The target is a sce7726 family protein from Enterobacterales.

Target sequence: MNIKEKMLESAIKALVIKGIFLKENNATDISNNFVIDEFSVANFSRRVDLIHSRNDKIFAYEIKSEFDSLSRLKGQVDEYLTHFDKVTVVAAPRHIDKALLLTPKHVAVWEVAGSKLKIVRRGKILPITDKMKFIRMMTLIELLSLAKKSNIEIKDKKRKIVELSLLSIPTKYLREEAINNLKIRYSKREVNYYDANNYNNYGQSGKAEPRKKILQTRNIDSLIHAIEKL

Starting minibinder sequence: SLLKEVEKLIERVEKKEGSYTELAKELFNSALELLEEKGADKIIIRIFNISGRLQEQAYEESEEIRQGMISVLKKIKKKLEQ

Backbone model:
Amino acid sequence: MNIKEKMLESAIKALVIKGIFLKENNATDISNNFVIDEFSVANFSRRVDLIHSRNDKIFAYEIKSEFDSLSRLKGQVDEYLTHFDKVTVVAAPRHIDKALLLTPKHVAVWEVAGSKLKIVRRGKILPITDKMKFIRMMTLIELLSLAKKSNIEIKDKKRKIVELSLLSIPTKYLREEAINNLKIRYSKREVNYYDANNYNNYGQSGKAEPRKKILQTRNIDSLIHAIEKL
Amino acid sequence: SLLKEVEKLIERVEKKEGSYTELAKELFNSALELLEEKGADKIIIRIFNISGRLQEQAYEESEEIRQGMISVLKKIKKKLEQ
């Protein structure tokens, strides 16, 4: 991909991020939001251009610039709809008509032209209800921690057995844990010094005061080291 | 400019002016300006996510949190100067 294509992709991504956060302008608590670019699903066979999480939902955005073709779009969107609560296609003007035809009505379509972003089809949130989707978003270590926190006995630490043991947990709680673990893991992936002891605190306290105190100390150090890697 | 806004935030935290959660929101809005000027990259996305984490950590205002915020903002300032 040449420099011109990379610069256009970066500019479109910036417009998408701004568009997302225009919906949040009246929110006073930005802590419930995070953004990840180049997010991999399906054992690294698919990479979503951008995800955004808000209020325990996960939204995916696929960007189709004027340099892209739509040949893979249907397959990409069909896969993303199995992992994310809403999918948005952000497309150059020449792609809009075909993007509307290739994707179902609950998929949003946004037009991007120059510095302008226009909603062509709003789409709809269709929440993921399959417990196994949330379970498979977590690492084995995260699943074992959840089992301990939920007082679920794990007889065998093979991943498939651990996954099945956690199906008794309500979908809402699995969703919350998967999204929180994703937020934490994304932070840790970018900071090499991060101490494993931070996660043990979530399992024991569950209470705001001890969690906040330990989180405040360790997470500030984590933030400082993350910024040093920038 | 964003650099100037970060400098103002450092001064306000040093003087204990305003809530730390409001200052984290100001950093978030300043990162939106940086997106418009420079486009999306991993540094700017990181600053967005850092501002959310600062807001979480600033729930209780303490001297430890104040010193941590100053250190984070100074490192952001240094990155912006590059």
């Amino acid at each position: 991909m040449n420099i011109k294509e990379k610069m256009l992709e970066s500019a479109i991504k910036a417009l998408v991020i701004k568009g997302i956060f225009l919906k949040e302008n009246n929110a006073t608590d930005i802590s419930n939001n995070f953004v990840i670019d180049e997010f991999s699903v399906a054992n690294f066979s698919r990479r979503v251009d951008l995800i955004h999480s808000r209020n325990d939902k996960i939204f995916a955005y696929e960007i189709k610039s004027e340099f892209d073709s739509l040949s893979r779009l249907k397959g990409q969107v069909d896969e993303y709809l199995t992992h994310f609560d809403k999918v948005t296609v952000v497309a150059a003007p020449r792609h809009i008509d075909k993007a509307l035809l290739l994707t179902p009505k609950h998929v949003a379509v946004w037009e991007v032209a120059g510095s302008k972003l226009k909603i062509v089809r709003r789409g709809k949130i269709l929440p993921i209800t399959d417990k196994m989707k949330f379970i498979r978003m977590m690492t084995l270590i995260e699943l074992l921690s959840l089992a301990k926190k939920s007082n679920i006995e794990i007889k065998d630490k093979k991943r498939k057995i651990v996954e099945l043991s956690l199906l008794s947990i309500p979908t809402k709680y699995l969703r919350e844990e998967a999204i929180n673990n994703l937020k934490i893991r994304y932070s840790k992936r970018e900071v090499n010094y991060y101490d494993a002891n931070n996660y043990n605190n979530y399992g024991q306290s569950g209470k705001a005061e001890p969690r906040k105190k330990i989180l405040q100390t360790r997470n500030i150090d984590s933030l400082i080291h993350a910024i040093e890697k920038l | 400019s964003l650099l100037k806004e970060v400098e103002k935030l450092i001064e306000r935290v040093e003087k204990k002016e305003g809530s730390y959660t409001e200052l984290a929101k100001e950093l978030f809005n300043s990162a939106l300006e940086l997106l418009e000027e420079k486009g999306a990259d991993k540094i700017i996305i990181r600053i967005f996510n850092i501002s959310g984490r600062l807001q979480e950590q600033a729930y209780e205002e303490s001297e430890e949190i104040r010193q941590g915020m100053i250190s984070v903002l100074k490192k952001i300032k240094k990155k912006l100067e590059q």

All structures and effects on binding here are computed from predictions of the interface, rather than measured.

Trial 1 makes R53N in the binder's third helix, and predicted binding resembles that of the starting design. Neither version is placed reliably on the target, so there are no trustworthy contacts to compare. The starting design remains the incumbent, the best design so far.

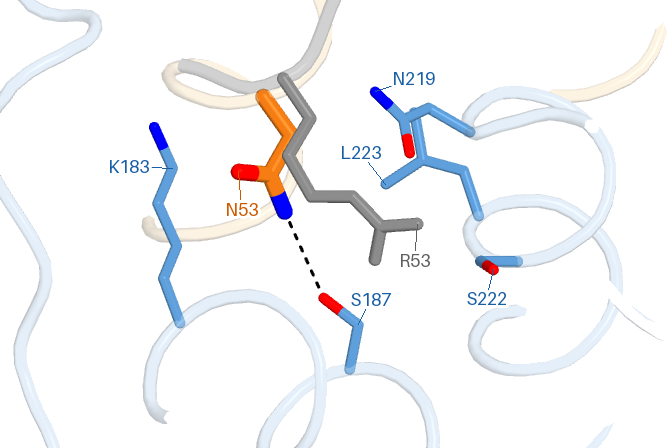
R53N with target Lys183, Ser187 and Leu223, showing the old side chain in gray, the new one in orange and target residues in blue. Each close-up shows one of several predicted models, with close polar atoms joined by dashes; the text goes by what most predictions agree on, which may be fewer bonds.

Trial 2, F28E in the second helix, makes for a worse predicted binder and is dropped. An aromatic ring gives way to a negative charge, which could cost nonpolar packing, but both poses are too uncertain to supply an explanation.

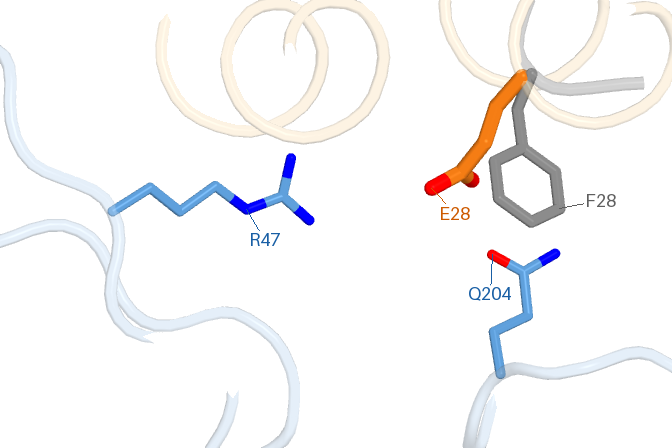
F28E with target Arg47 and Gln204, the old binder laid onto the new pose.

Trial 3 introduces E60K in the third helix, and the computed call is an improvement. The binder now takes a definite pose, although its Lys60 only grazes target Gln216 and Ile220. Such light contact hardly explains the gain, so the charge reversal may act indirectly. This variant becomes the incumbent.

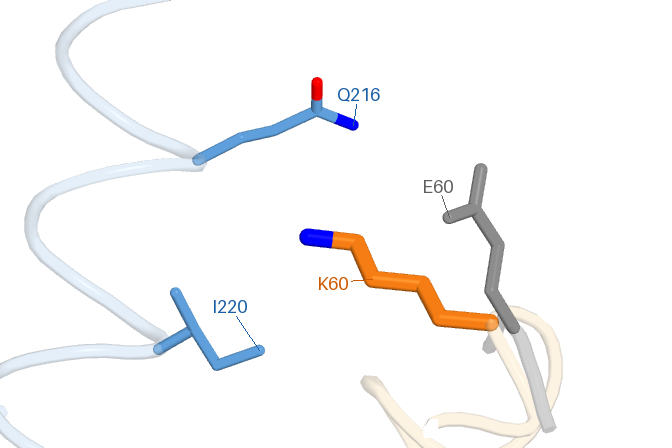
E60K with target Gln216 and Ile220, the old binder laid onto the new pose.

In trial 4, the R53K variant is predicted to bind less strongly than the incumbent. Binder Arg53 rests against target Lys183 and Leu223 and hydrogen-bonds to Ser187 and Ser222, whereas with lysine the whole pose becomes uncertain. Positive charge alone is apparently not what this position needs, and arginine stays.

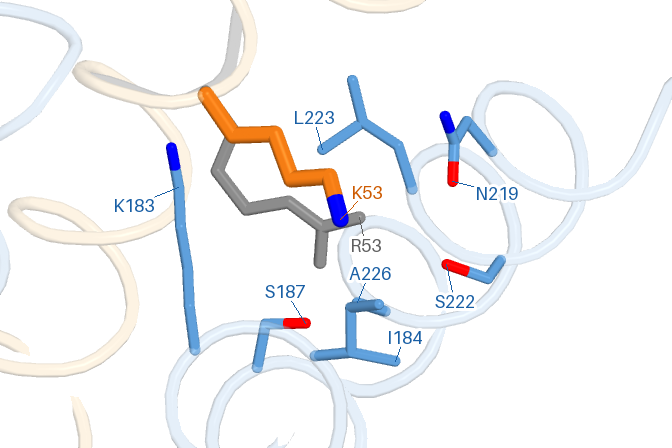
R53K with target Lys183, Ser187, Ser222 and Leu223.

Trial 5 places K42R in the third helix, where it seems inconsequential for predicted binding. Binder Lys42 brushes target Asp37, and arginine brushes both Asp37 and Glu190. A little packing appears elsewhere, including binder Ile45 against target Ile17, but the exchange keeps the same charge and a similarly light touch. It is not adopted.

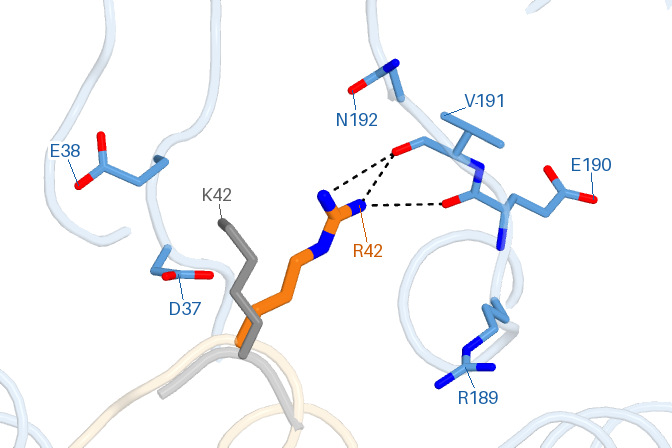
K42R with target Asp37 and Glu190.

In trial 6, predicted binding by the Q55Y variant surpasses that of the incumbent. This third-helix position lies against target Ile30 both before and after. Tyrosine's broad ring plausibly covers that nonpolar side chain better than glutamine does, and the change is carried forward alongside E60K.

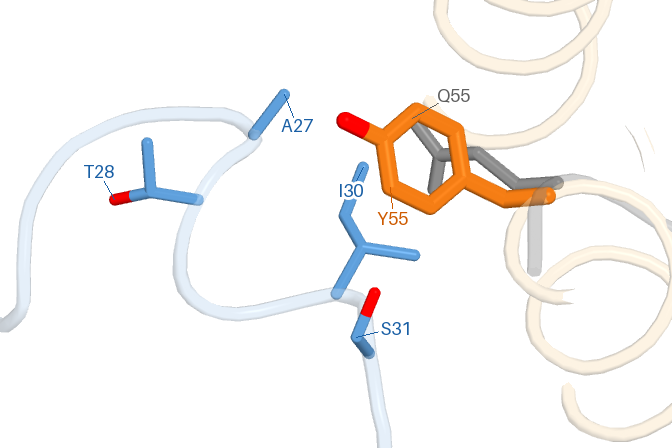
Q55Y with target Ile30 and Ser31.

Trial 7, L35H in the second helix, makes for a far worse predicted binder. Binder Leu35 sits against target Ile17, a natural pairing of aliphatic side chains. With the more polar histidine, no dependable pose emerges, suggesting that this hydrophobic contact helps seat the binder. Leucine stays.

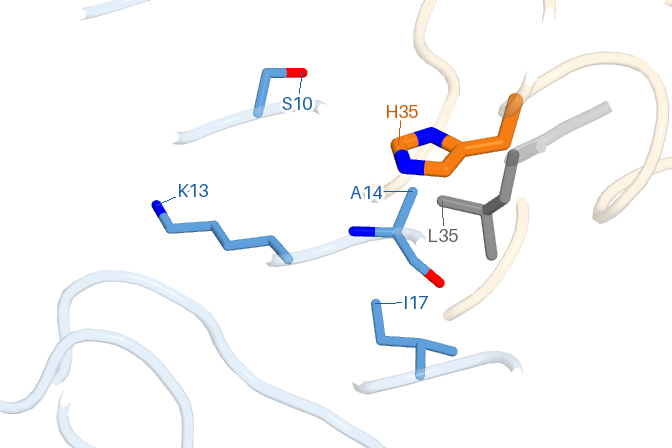
L35H with target Ala14 and Ile17, the variant laid onto the earlier design's pose.

Trial 8 makes E56I in the third helix, and the computed call is worse binding. Binder Glu56 touches target Ser31 and forms a salt bridge with Lys183. Isoleucine keeps only the Ser31 contact, and binder Arg53 also parts from target Lys183. The lost bridge need not be the cause, since a bulky, beta-branched side chain may simply suit this polar spot poorly. The change is dropped.

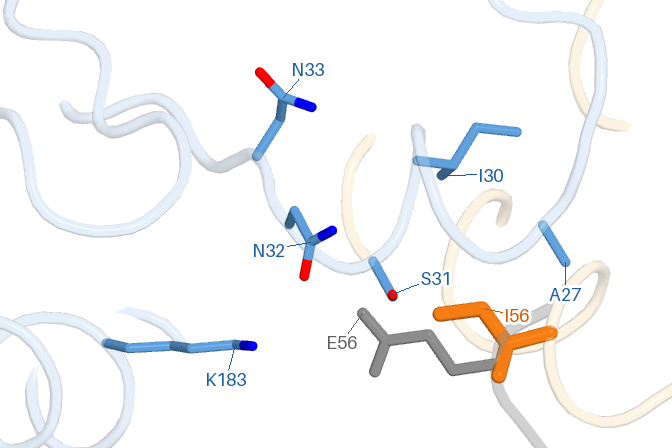
E56I with target Ser31, Asn32 and Lys183.

Trial 9 combines K42R and R53Q, and the variant is expected to bind more strongly than the incumbent. Binder Lys42 by now forms a salt bridge with target Asp37, which arginine preserves. Binder Gln53 still lies against target Lys183 and Leu223 but gives up arginine's hydrogen bonds to Ser187, Ser222 and the Asn219 backbone, so those seem dispensable. Target Ile220 meanwhile trades binder Ile65 for Lys60 as a partner.

K42R alone made little difference, which points toward R53Q, perhaps because it removes a positive charge beside target Lys183. That comparison predates Q55Y, however, so the credit is tentative. Both changes are kept.

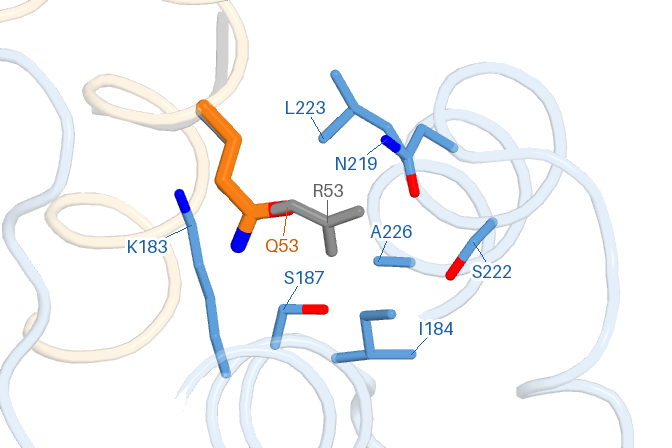
R53Q with target Lys183, Ser187, Asn219, Ser222 and Leu223.

In trial 10, F28M appears unfavorable to predicted binding. Binder Phe28 nestles against target Phe21 and Ile30. Methionine reaches both, but farther away binder Lys60 loses target Ile220 and binder Glu64 loses target Ile224. A rigid ring may hold the binder in register better than a flexible chain does, and phenylalanine remains.

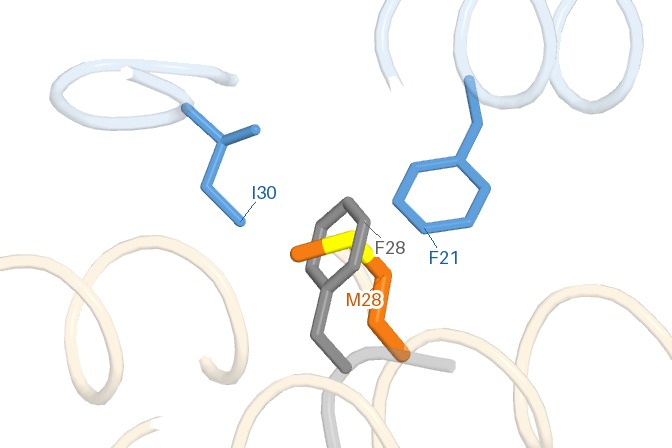
F28M with target Phe21 and Ile30.

In trial 11, modelled binding by the I50Q variant trails that of the incumbent. From the third helix, binder Ile50 fits against a nonpolar patch of target Ala226, Ile227 and Leu230, while glutamine merely skims Ile227. Binder Ile47 and Leu54 also lose target Leu230 and Leu223, respectively. A polar amide probably matches this surface badly, and new contacts elsewhere do not compensate. Isoleucine stays.

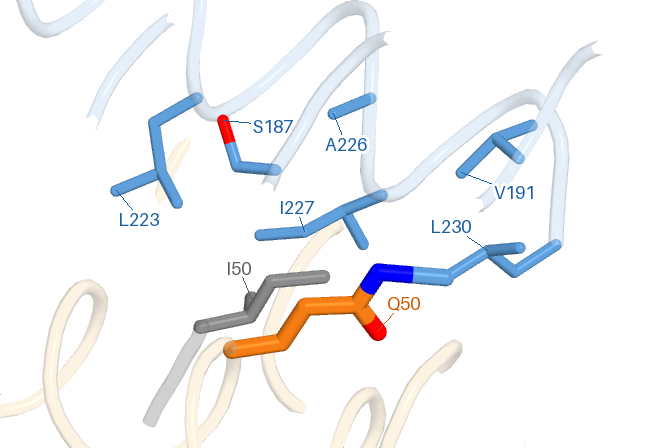
I50Q with target Ala226, Ile227 and Leu230.

Trial 12, R46L in the third helix, yields a much poorer predicted binder and is discarded. Binder Arg46 lies along target Lys188 and Arg189 and, despite the nearby like charge, hydrogen-bonds to the backbone of Ser187 and Arg189. Leucine's side chain cannot make those bonds and instead meets target Ala226 and Ile227 in a shifted pose. Binder Ile47, Asn49 and Ile50 lose their respective contacts with target Leu230, Val35 and Ala226, so arginine may help keep this helix aligned.

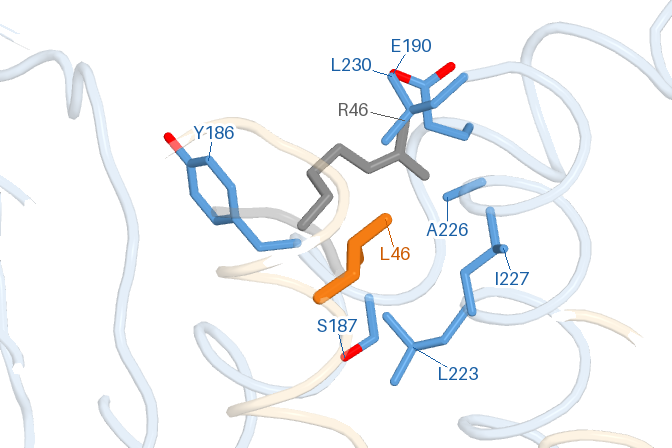
R46L with target Ser187, Ala226 and Ile227.

Trial 13 makes I47R, one position along, and the computed call is far worse. Binder Ile47 leans on target Leu230, and with arginine there the binder can no longer be placed with confidence. A long, charged side chain seems ill suited to this hydrophobic contact. The incumbent stands.

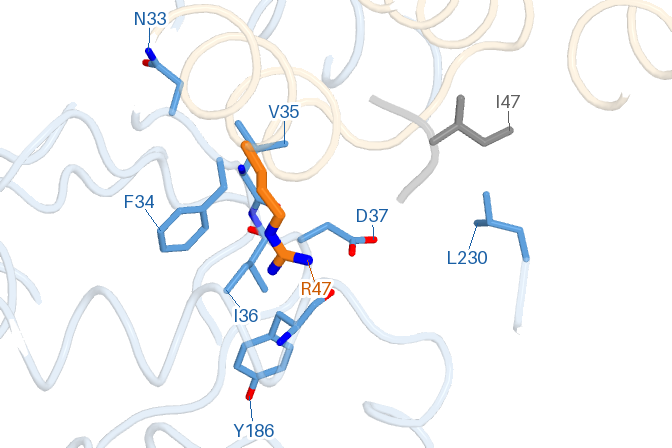
I47R with target Val35, Tyr186 and Leu230, the variant laid onto the earlier design's pose.

In trial 14, the F48V variant is predicted to bind about as strongly as the incumbent. Binder Phe48, in the third helix, spans target Ile17, Phe21 and Val35, while valine reaches only Phe21. Some other contacts lapse too, but binder Leu32 picks up target Phe21 and binder Leu35 picks up target Ala14. This repacking may offset the smaller side chain. The change is not adopted.

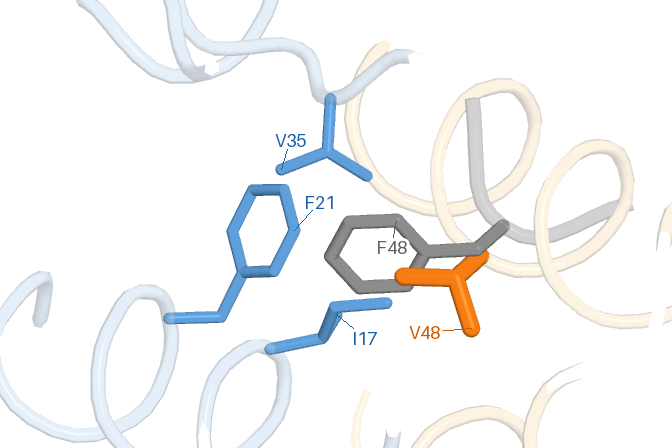
F48V with target Ile17, Phe21 and Val35.

Trial 15 pairs F28M with E64Q, and together they seem unfavorable to predicted binding. Binder Met28 keeps target Ile30 but loses Phe21. In the fourth helix, binder Glu64 touches target Ile220 and Ile224, whereas glutamine retains only Ile220. Since F28M was already harmful alone, the effect of E64Q cannot be separated out. Neither is kept.

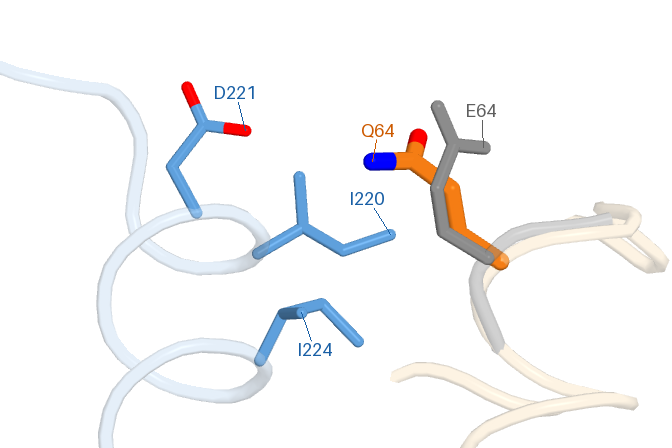
E64Q with target Ile220, Asp221 and Ile224.

In trial 16, computed binding by the E56A variant resembles that of the incumbent. Alanine still touches target Ser31 but forfeits the hydrogen bond to the Asn32 backbone and the salt bridge with Lys183, while binder Ile65 gains target Ile220. Those polar bonds thus appear dispensable, suggesting that isoleucine's shape or bulk was the trouble in E56I. With no gain, the binder keeps Glu56.

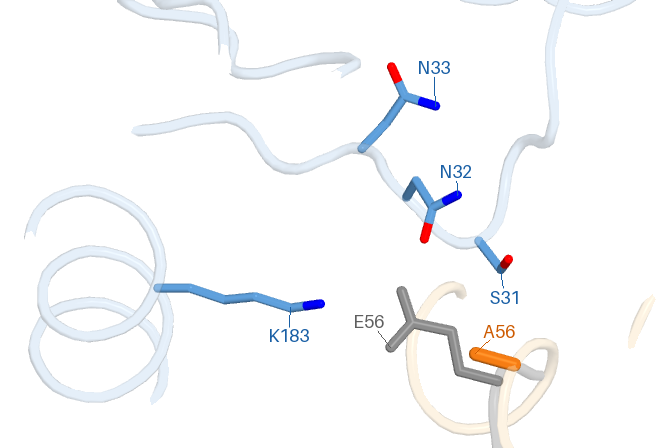
E56A with target Ser31, Asn32 and Lys183.

Trial 17 brings E36Q and Y59K, which make for a better predicted binder. In the second helix, binder Glu36 forms a salt bridge with target Lys18. Glutamine gives that up but stays against Lys18, and it adds packing and a backbone hydrogen bond with target Ala14. Binder Leu32 gains target Ile17, and binder Ile65 replaces Lys60 against target Ile220. Binder position 59, in the third helix, has no lasting target contact with either residue. The contacts make E36Q the likelier contributor, but neither change is tested alone. Both are carried forward.

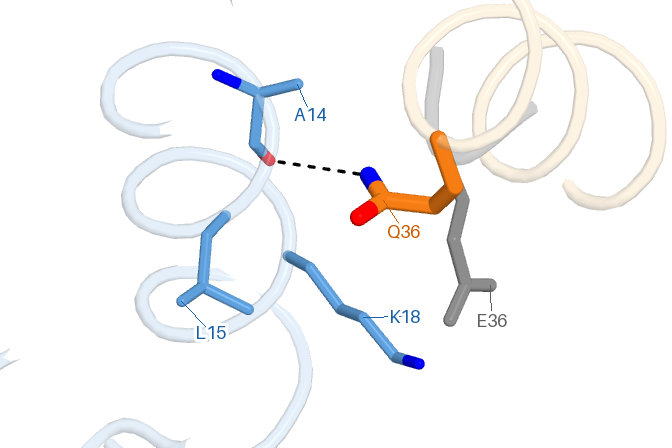
E36Q with target Ala14, Leu15 and Lys18.

The best design overall carries E36Q, K42R, R53Q, Q55Y, Y59K and E60K. It has a confidently modelled interface and is predicted to bind far better than the starting design.

Final sequence: SLLKEVEKLIERVEKKEGSYTELAKELFNSALELLQEKGADRIIIRIFNISGQLYEQAKKESEEIRQGMISVLKKIKKKLEQ

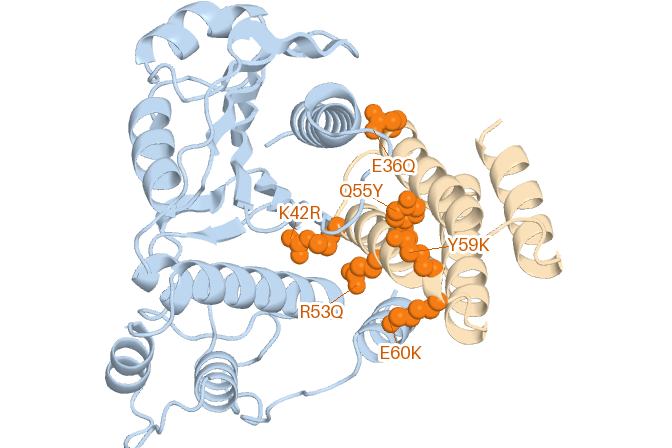
The whole final complex, with the target in pale blue, the binder in pale orange and side chains that differ from the start as orange spheres.

The predictions favor a binder that covers the target's nonpolar patches. On one side, binder Phe28, Leu35 and Tyr55 meet the surface formed by target Ile17, Phe21 and Ile30, with aromatic rings preferred at 28 and 55 and an aliphatic chain at 35. Binder position 48 tolerates a smaller hydrophobic residue. On the other side, binder Ile47 and Ile50 supply aliphatic packing against the stretch holding target Ala226, Ile227 and Leu230.

Around these patches, the predictions favor binder Arg46 beside target Arg189, and lysine over glutamate at binder position 60. They also favor neutral glutamines at binder positions 36 and 53, though each arrived with a second change. Either lysine or arginine at binder position 42 can pair with target Asp37, and binder position 56 accepts glutamate or alanine.

The binder substitutions to avoid are polar or charged side chains at 28, 35, 47 and 50, methionine at 28, leucine at 46, lysine at 53 and isoleucine at 56. The largest predicted losses come from disturbing binder Leu35, Arg46 and Ile47.